Engineer: The target is a UTRA domain-containing protein from Geodermatophilaceae, possibly just one domain of it: MEIEYLDRGARDAATPPGVRPPDWSHAEVSRLRLVVQCIRAGRIPSDVLSLRSLRLRTDPDDPGRVRTELSYDRTLTLAFKADSSPITAMLDIAPTRTDSGR

The starting minibinder is: MSPEEEEEELEEFRRVLLDVVRRIRDGNDPSRREFLRRLLREQEPWGEDFPEEVRERTAKLLDEALRVIEEEEQ

The predicted pose of the binder on its target:
């Protein structure tokens, strides 16, 4: 699938040769790259969503979106544009929620 | 990149490979072989960012996963 990055730091880090944003840890960049590699290997959203090791969960506030934590500080979110060919994943970065009541 | 960070990256990648292999063995999707081959190709642009030992261990894991899948396809 193709990827549309809504976060510039994520795009820079996930596009070979890759540039780590100064405020991102190596662990965050490594996990981002793994998720991106799986998206690019996949043809349809279920190819990626079925990989339990990625820990992608439906966002309770937006059922059209899935999320996985990169770290305590950052969470990766995905929404799939099913009307595109090839299918495009919209990738964004949001702060990791510490409490749903926040 | 520190040795601990390199080991963690390899560990996460290994978990994804095992996840794919397990689903092929469960017989859920015959196209999982093509997914694994694509995933291998997506690793190639990043190979030069890793020390040679890490790349060799990753390549061995991928070869083992592909061999298991090829045997199951027969």
């Amino acid at each position: 699938m193709e990827i549309e990055y809504l976060d510039r730091g994520a795009r820079d880090a996930a596009t070979p040769p890759g540039v780590r944003p100064p405020d991102w840890s190596h662990a965050e960049v490594s996990r981002l790259r793994l998720v991106v590699q799986c998206i690019r290997a996949g043809r349809i959203p279920s190819d990626v969503l079925s990989l339990r090791s990625l820990r992608l969960r439906t966002d309770p506030d937006d059922p059209g979106r899935v999320r996985t934590e990169l770290s305590y500080d950052r969470t990766l979110t995905l929404a799939f544009k099913a009307d595109s060919s090839p299918i495009t994943a919209m990738l964004d970065i949001a702060p990791t929620r510490t409490d749903s009541g926040r | 990149m520190s040795p601990e960070e390199e080991e963690e990256e390899l560990e996460e990648f290994r978990r994804v490979l095992l996840d794919v292999v397990r689903r092929i063995r469960d017989g859920n999707d015959p196209s999982r072989r093509e997914f694994l081959r694509r995933l291998l190709r997506e690793q190639e642009p990043w190979g030069e960012d890793f020390p040679e030992e890490v790349r060799e261990r990753t390549a061995k894991l991928l070869d083992e996963a592909l061999r298991v899948i090829e045997e199951e396809e027969q």

Analyst: All the structures and binding outcomes here come from computation, and none from measurement.

Engineer: Does Q43H in the binder weaken or strengthen binding to the target?

Analyst: It strengthens predicted binding. Gln43, in the loop after the binder's second helix, hydrogen-bonds to the target's Gln37. His43 keeps that bond and also rests against Gln37, so the ring probably helps by adding contact surface while remaining polar. This candidate becomes the parent, the design on which the next replacements are made.

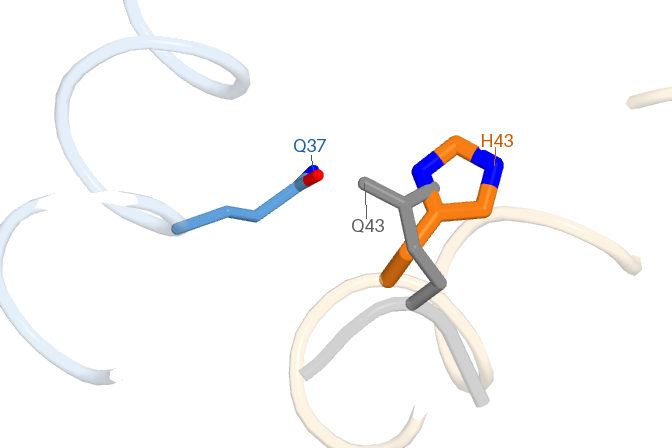
Q43H beside the target's Gln37, with the old side chain gray, the new one orange and target residues blue, as in all the close-ups. In every panel, a dashed line is a polar contact in that particular model; the text counts only contacts that most of the models share.

Engineer: Does a candidate with V16Y, E42S and E56A retain, exceed or fall short of the parent's binding?

Analyst: It is predicted to exceed it, and all three are carried forward. On the binder's first helix, Tyr16 keeps valine's contacts with the target's Leu34 and Cys38 and reaches Ser53 too. On the second, Glu42 lay against the target's Gln37 and Arg40, whereas Ser42 only grazes Gln37 and Ala41. Position 56, on the third helix, makes no lasting contact either way.

The pose also shifts. The binder's Glu9 and Glu12 gain salt bridges to the target's Arg31 and Arg55, respectively, while its Asp19 loses a hydrogen bond to the target's Ser53 backbone. Fuller coverage of a hydrophobic patch by tyrosine is plausible, but no single replacement can take the credit.

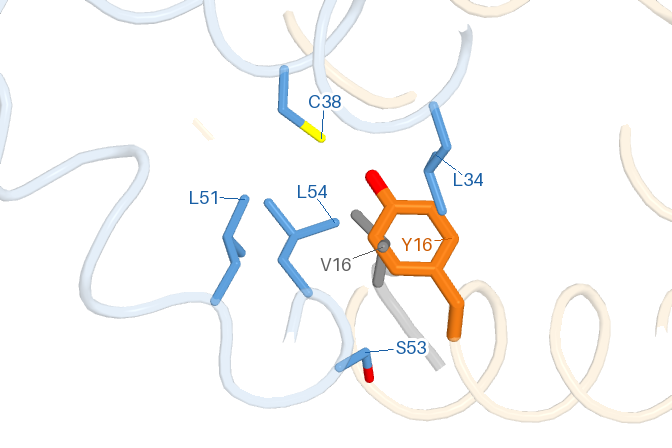
V16Y with the target's Leu34, Cys38, Leu51, Ser53 and Leu54.

Engineer: Does the candidate with E44A, D49G and F50W lose affinity?

Analyst: Yes, predicted affinity is lost, so the parent stays. All three lie in the binder's loop. Ala44 gains a backbone hydrogen bond to the target's Gln37. Trp50, like phenylalanine, leans on the target's His26, and it adds contact with Ala27 and a hydrogen bond to Ser30. But Gly49 gives up aspartate's salt bridge to the target's Arg33, its contact with Arg20 and its backbone bond to His26. Those losses may outweigh the gains, though this candidate cannot separate them.

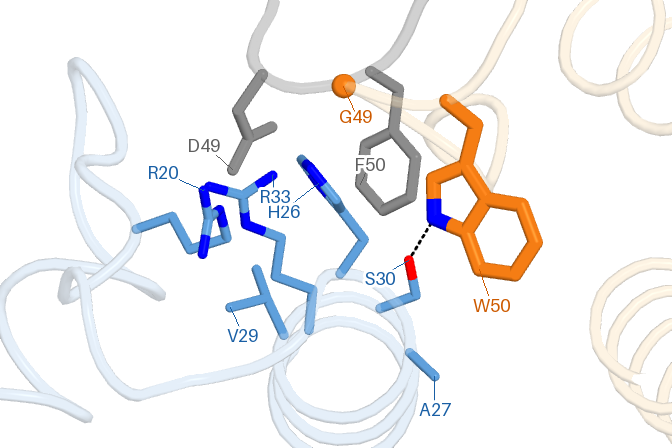
F50W and D49G with the target's Arg20, His26, Ala27, Val29, Ser30 and Arg33.

Engineer: How does predicted affinity change with E9R?

Analyst: It falls, and the replacement is dropped. Arg9, on the binder's first helix, still touches the target's Ala27 but cannot form glutamate's salt bridge with Arg31. Putting a positive charge beside that arginine probably adds repulsion as well.

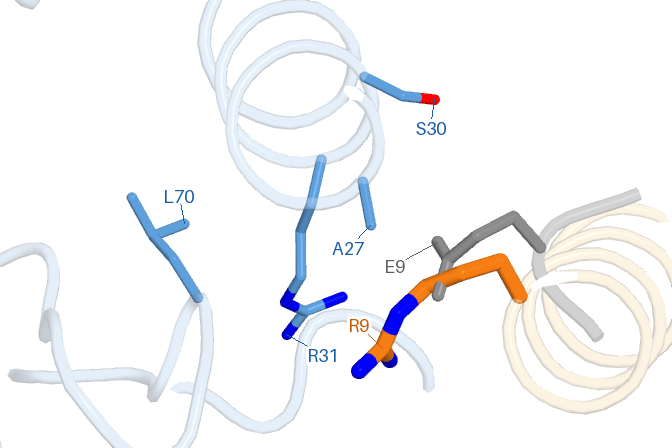
E9R with the target's Ala27, Ser30 and Arg31.

Engineer: With E44Q, is binding tightened or loosened?

Analyst: Seemingly neither, in the prediction, so the parent is unchanged. The binder's Glu44 only brushes the target's Gln37, and glutamine does the same. The charge at this loop position appears to matter little in this parent.

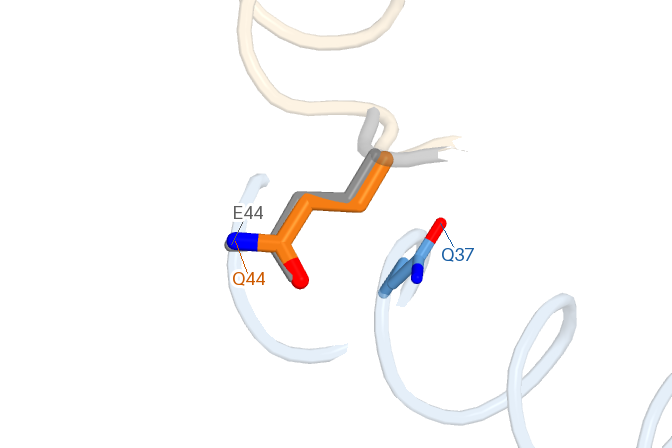
E44Q next to the target's Gln37.

Engineer: Suppose E44Y goes in instead. Is binding predicted to drop?

Analyst: Yes, it is predicted to drop, and Glu44 stays. Tyrosine loses even the light touch on the target's Gln37, and the binder's Glu9 loses its bridge to the target's Arg31. Since glutamine is tolerated, the bulky ring is a likelier cause than the missing charge, perhaps by disturbing the loop.

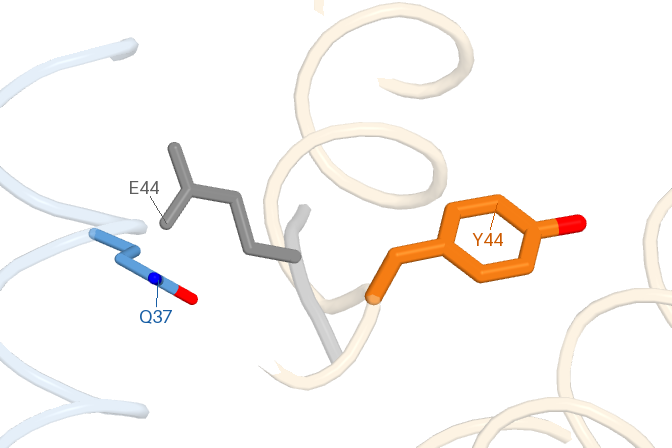
E44Y and the target's Gln37.

Engineer: Does F50M weaken or strengthen binding?

Analyst: Neither; predicted binding is steady, and the parent keeps Phe50. That loop residue lies against the target's His26 and Ser30, while methionine reaches only His26. A flexible hydrophobic side chain seems an adequate substitute. The bridge from the binder's Glu9 to the target's Arg31 disappears here too, so losing it need not be costly.

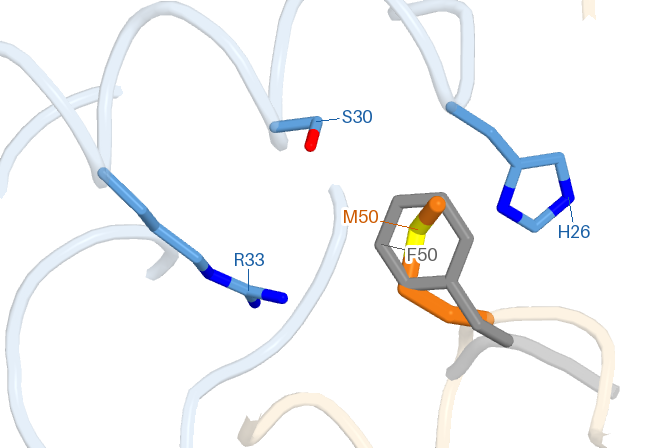
F50M with the target's His26, Ser30 and Arg33.

Engineer: Does D49G alone retain, exceed or fall short of the parent's binding?

Analyst: It falls short in the prediction and is set aside. The binder's Gly49 keeps the backbone hydrogen bond to the target's His26, but the Arg33 salt bridge and Arg20 contact go with the side chain. That suggests the acid itself is useful, although glycine may also loosen the loop. This replacement could account for the earlier decline alongside E44A and F50W.

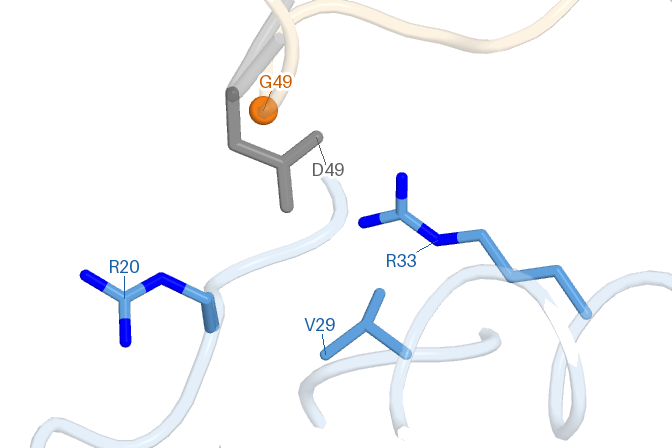
D49G with the target's Arg20, Val29 and Arg33.

Engineer: Does the D19N candidate lose affinity?

Analyst: Yes, predicted affinity drops sharply, and it is discarded. The binder's Asp19, on the first helix, only skims the target's Ser53 in this parent, yet with asparagine no reliable binding arrangement emerges. That faint contact does not explain so large an effect. The two side chains are similar in shape, which points to a need for the negative charge.

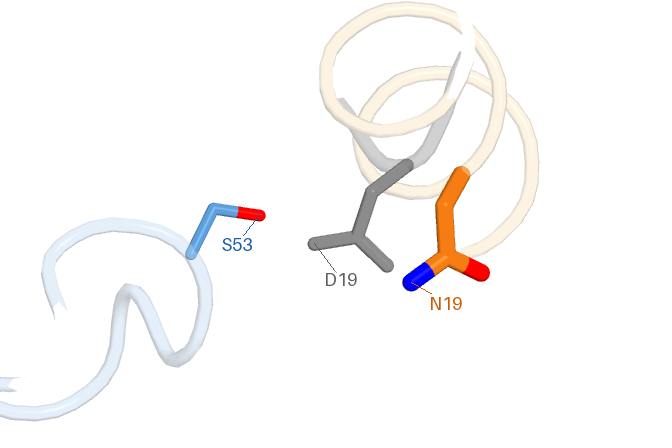
D19N laid onto the parent's pose, beside the target's Ser53.

Engineer: What happens to predicted affinity with E12L, R23K and F35L?

Analyst: It falls steeply, so none is kept. On the binder's first helix, Leu12 touches the target's Arg31 but forfeits glutamate's salt bridges to Arg31 and Arg55. Lys23 preserves arginine's hydrogen bond to the target's Ser50 backbone and adds contact with Ser50 and Leu51. On the second helix, Leu35 meets the same target residues as phenylalanine, Ala41, Gly42 and Asp47, with a smaller side chain. Lost charge pairing and poorer filling are both plausible causes.

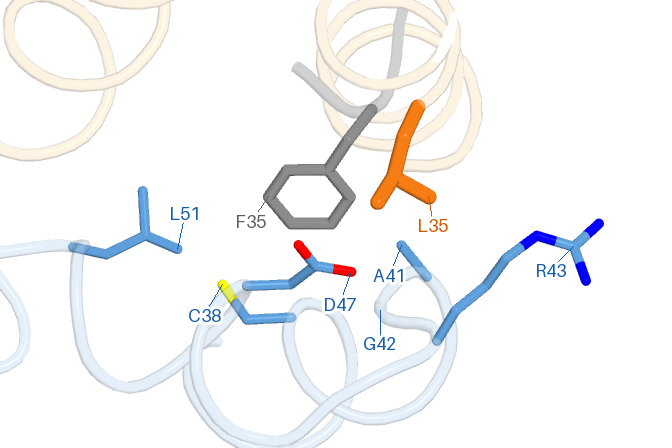
F35L with the target's Cys38, Ala41, Gly42, Asp47 and Leu51.

Engineer: With E9D, F35R and R38H, is binding tightened or loosened?

Analyst: Greatly loosened, by the look of the prediction, and the parent stands. The candidate has no dependable pose, so its contacts cannot be read. Asp9 shortens the binder's acid that reached the target's Arg31, Arg35 puts a charge where a ring lay over the target's Ala41 and Gly42, and His38 replaces an arginine bonded to the Ala41 backbone. Any of these could contribute.

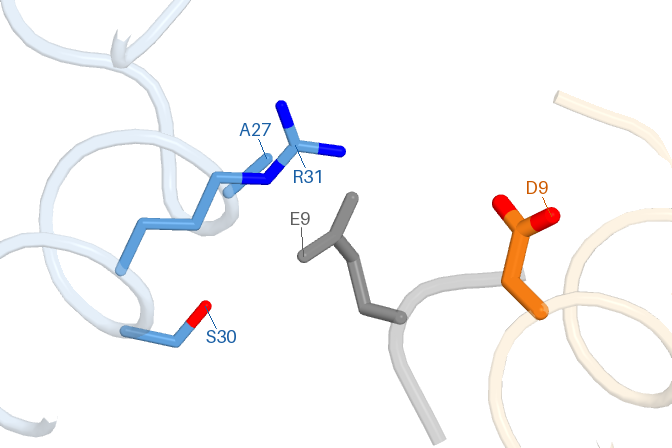
E9D laid onto the parent's pose, with the target's Ala27, Ser30 and Arg31.

Engineer: Assume W46Y is introduced. Is binding predicted to drop?

Analyst: No, it is predicted to rise, making this the new parent. Either ring at this loop position rests on the target's Ser30, and the differences appear elsewhere. The binder's Phe35 gains contact with the target's Leu51, and its Glu44 settles against the target's Gln37 with a backbone hydrogen bond. Meanwhile the binder's Glu9 leaves the target's Ala27 and Arg31, and its Tyr16 leaves Ser53. The smaller ring may let the loop and second helix seat better.

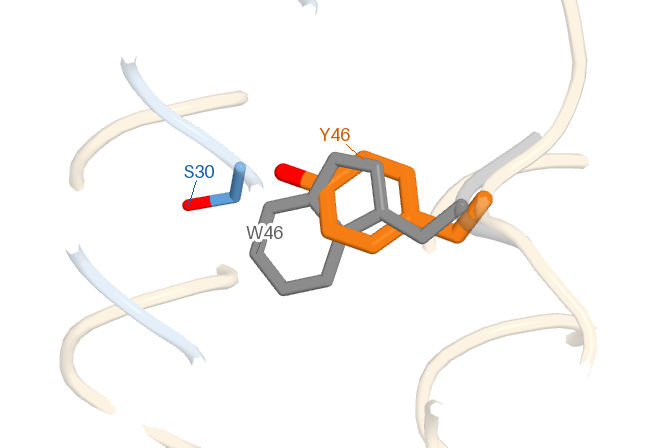
W46Y against the target's Ser30.

Engineer: Does L36A weaken or strengthen binding?

Analyst: It strengthens predicted binding and is carried forward. Leu36, on the binder's second helix, hardly reaches the target's Leu51, and alanine makes no persistent contact. The binder's Arg23 gains contact and another hydrogen bond with the target's Ser50, while its Asp49 leaves the target's Arg20. Trimming the leucine may give neighbouring residues room, but the effect looks indirect.

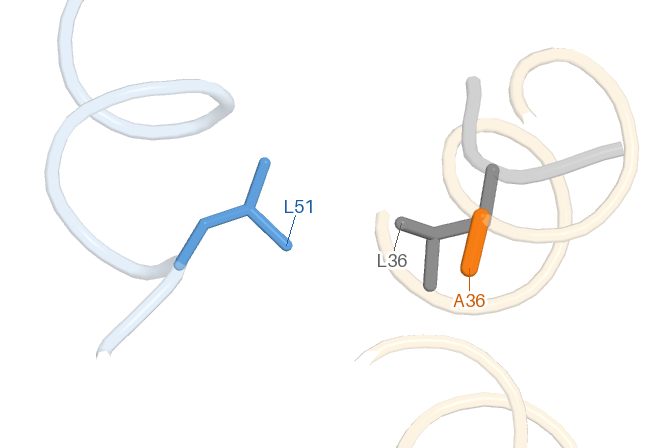
L36A near the target's Leu51.

Engineer: Does D19I retain, exceed or fall short of the parent's binding?

Analyst: It is predicted to fall far short, so Asp19 stays. In this parent, the binder's aspartate hydrogen-bonds to the backbone of the target's Arg52 and Ser53 and to the Ser53 side chain. Isoleucine merely touches Ser53, and new contacts elsewhere do not appear to compensate. Together with D19N, this suggests that the site needs a charged hydrogen-bond acceptor.

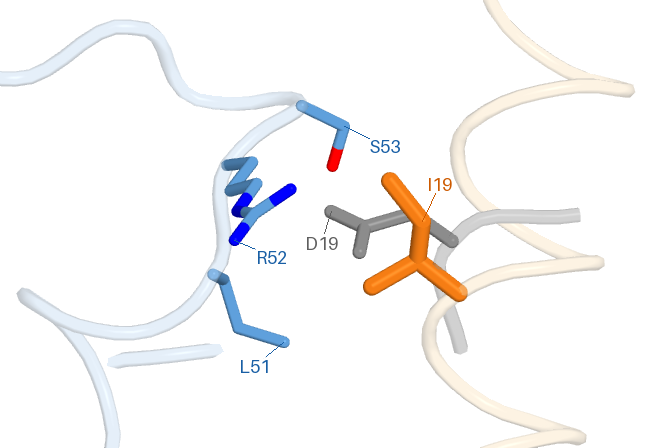
D19I with the target's Leu51, Arg52 and Ser53.

Engineer: Does a candidate with E12L, L18E and F35L lose affinity?

Analyst: Yes, it loses a great deal of predicted affinity and is dropped. The binder's Leu12 trades a salt bridge with the target's Arg55 for contact with Arg31. Its Leu35 keeps the target's Ala41 and Asp47 but misses Gly42 and Leu51. Position 18, on the first helix, stays off the target, though glutamate there could unsettle the binder's fold. E12L and F35L now appear together in two steep declines, which casts suspicion on the pair without isolating either.

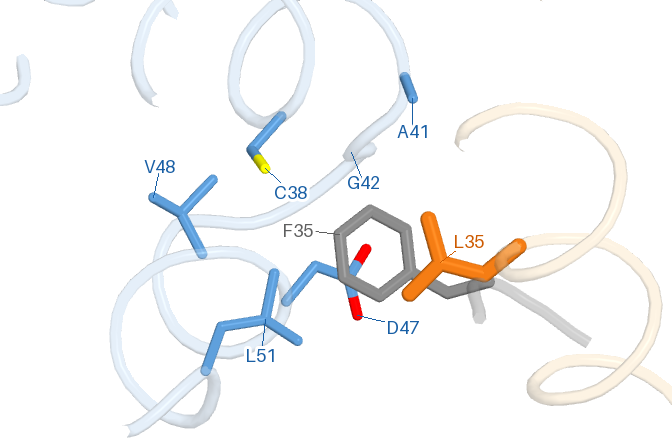
F35L with the target's Cys38, Ala41, Gly42, Asp47, Val48 and Leu51.

Engineer: How does predicted affinity change with R23K, R38K and S42E?

Analyst: It rises, and all three are kept. The binder's Lys23 loses the hydrogen bond to the target's Ser50 side chain but keeps the backbone bond and the contacts with Ser50 and Leu51. Its Lys38 lies against the target's Ala41 instead of bonding to that backbone. Glu42 restores the binder's original residue and, like serine, only grazes the target's Gln37. Elsewhere, the binder's Arg32 gains contact with the target's Ser50, and its Phe50 with Val29. These small shifts do not clearly explain the gain or single out a replacement.

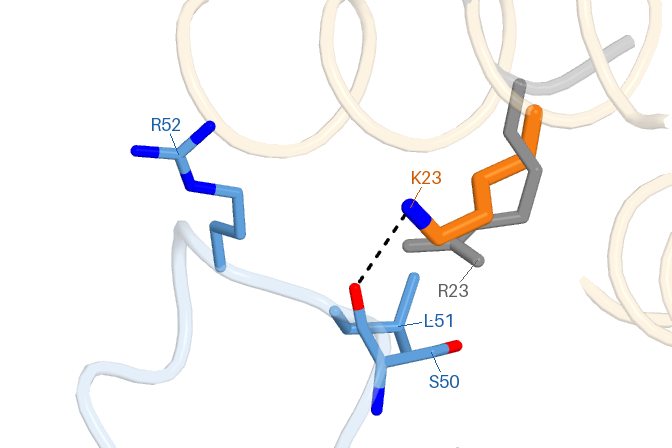
R23K with the target's Ser50, Leu51 and Arg52.

Engineer: Which design is best overall?

Analyst: That last candidate, with a confidently modelled interface and far better predicted binding than the start. It carries V16Y, R23K, L36A, R38K, Q43H, W46Y and E56A: MSPEEEEEELEEFRRYLLDVVRKIRDGNDPSRREFARKLLREHEPYGEDFPEEVRARTAKLLDEALRVIEEEEQ

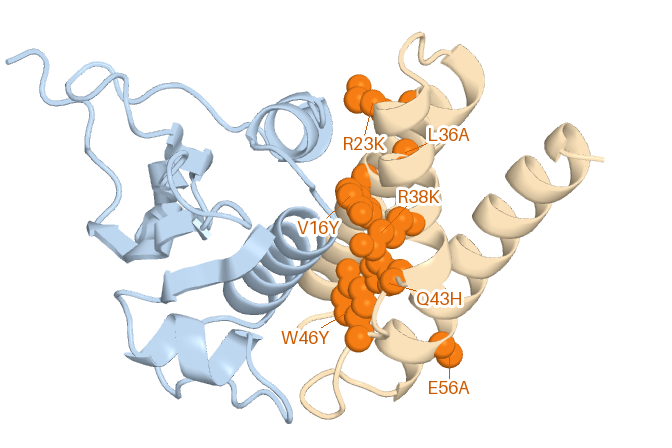
The final complex, with the target pale blue, the binder pale orange and the side chains that differ from the start as orange spheres.

Engineer: What does this target want from a binder?

Analyst: The predictions favor well-placed acids around a hydrophobic centre. The clearest cases are the binder's Asp19, bonding to the target's Arg52 and Ser53, and its Asp49, paired with the target's Arg33. Its Glu12, facing the target's Arg55, also looks worth keeping.

In the centre, the favored design sets Tyr16 on the target's Leu34 and Cys38, and Phe35 on the target's Ala41, Gly42 and Leu51, though neither position is changed alone. Around them, the predictions favor histidine at binder position 43, tyrosine over tryptophan at 46 and alanine over leucine at 36. Position 50 accepts phenylalanine or methionine, and 44 glutamate or glutamine.

They disfavor removing the acid at 19 or 49, arginine at 9, tyrosine at 44, and leucine at 12 and 35 together.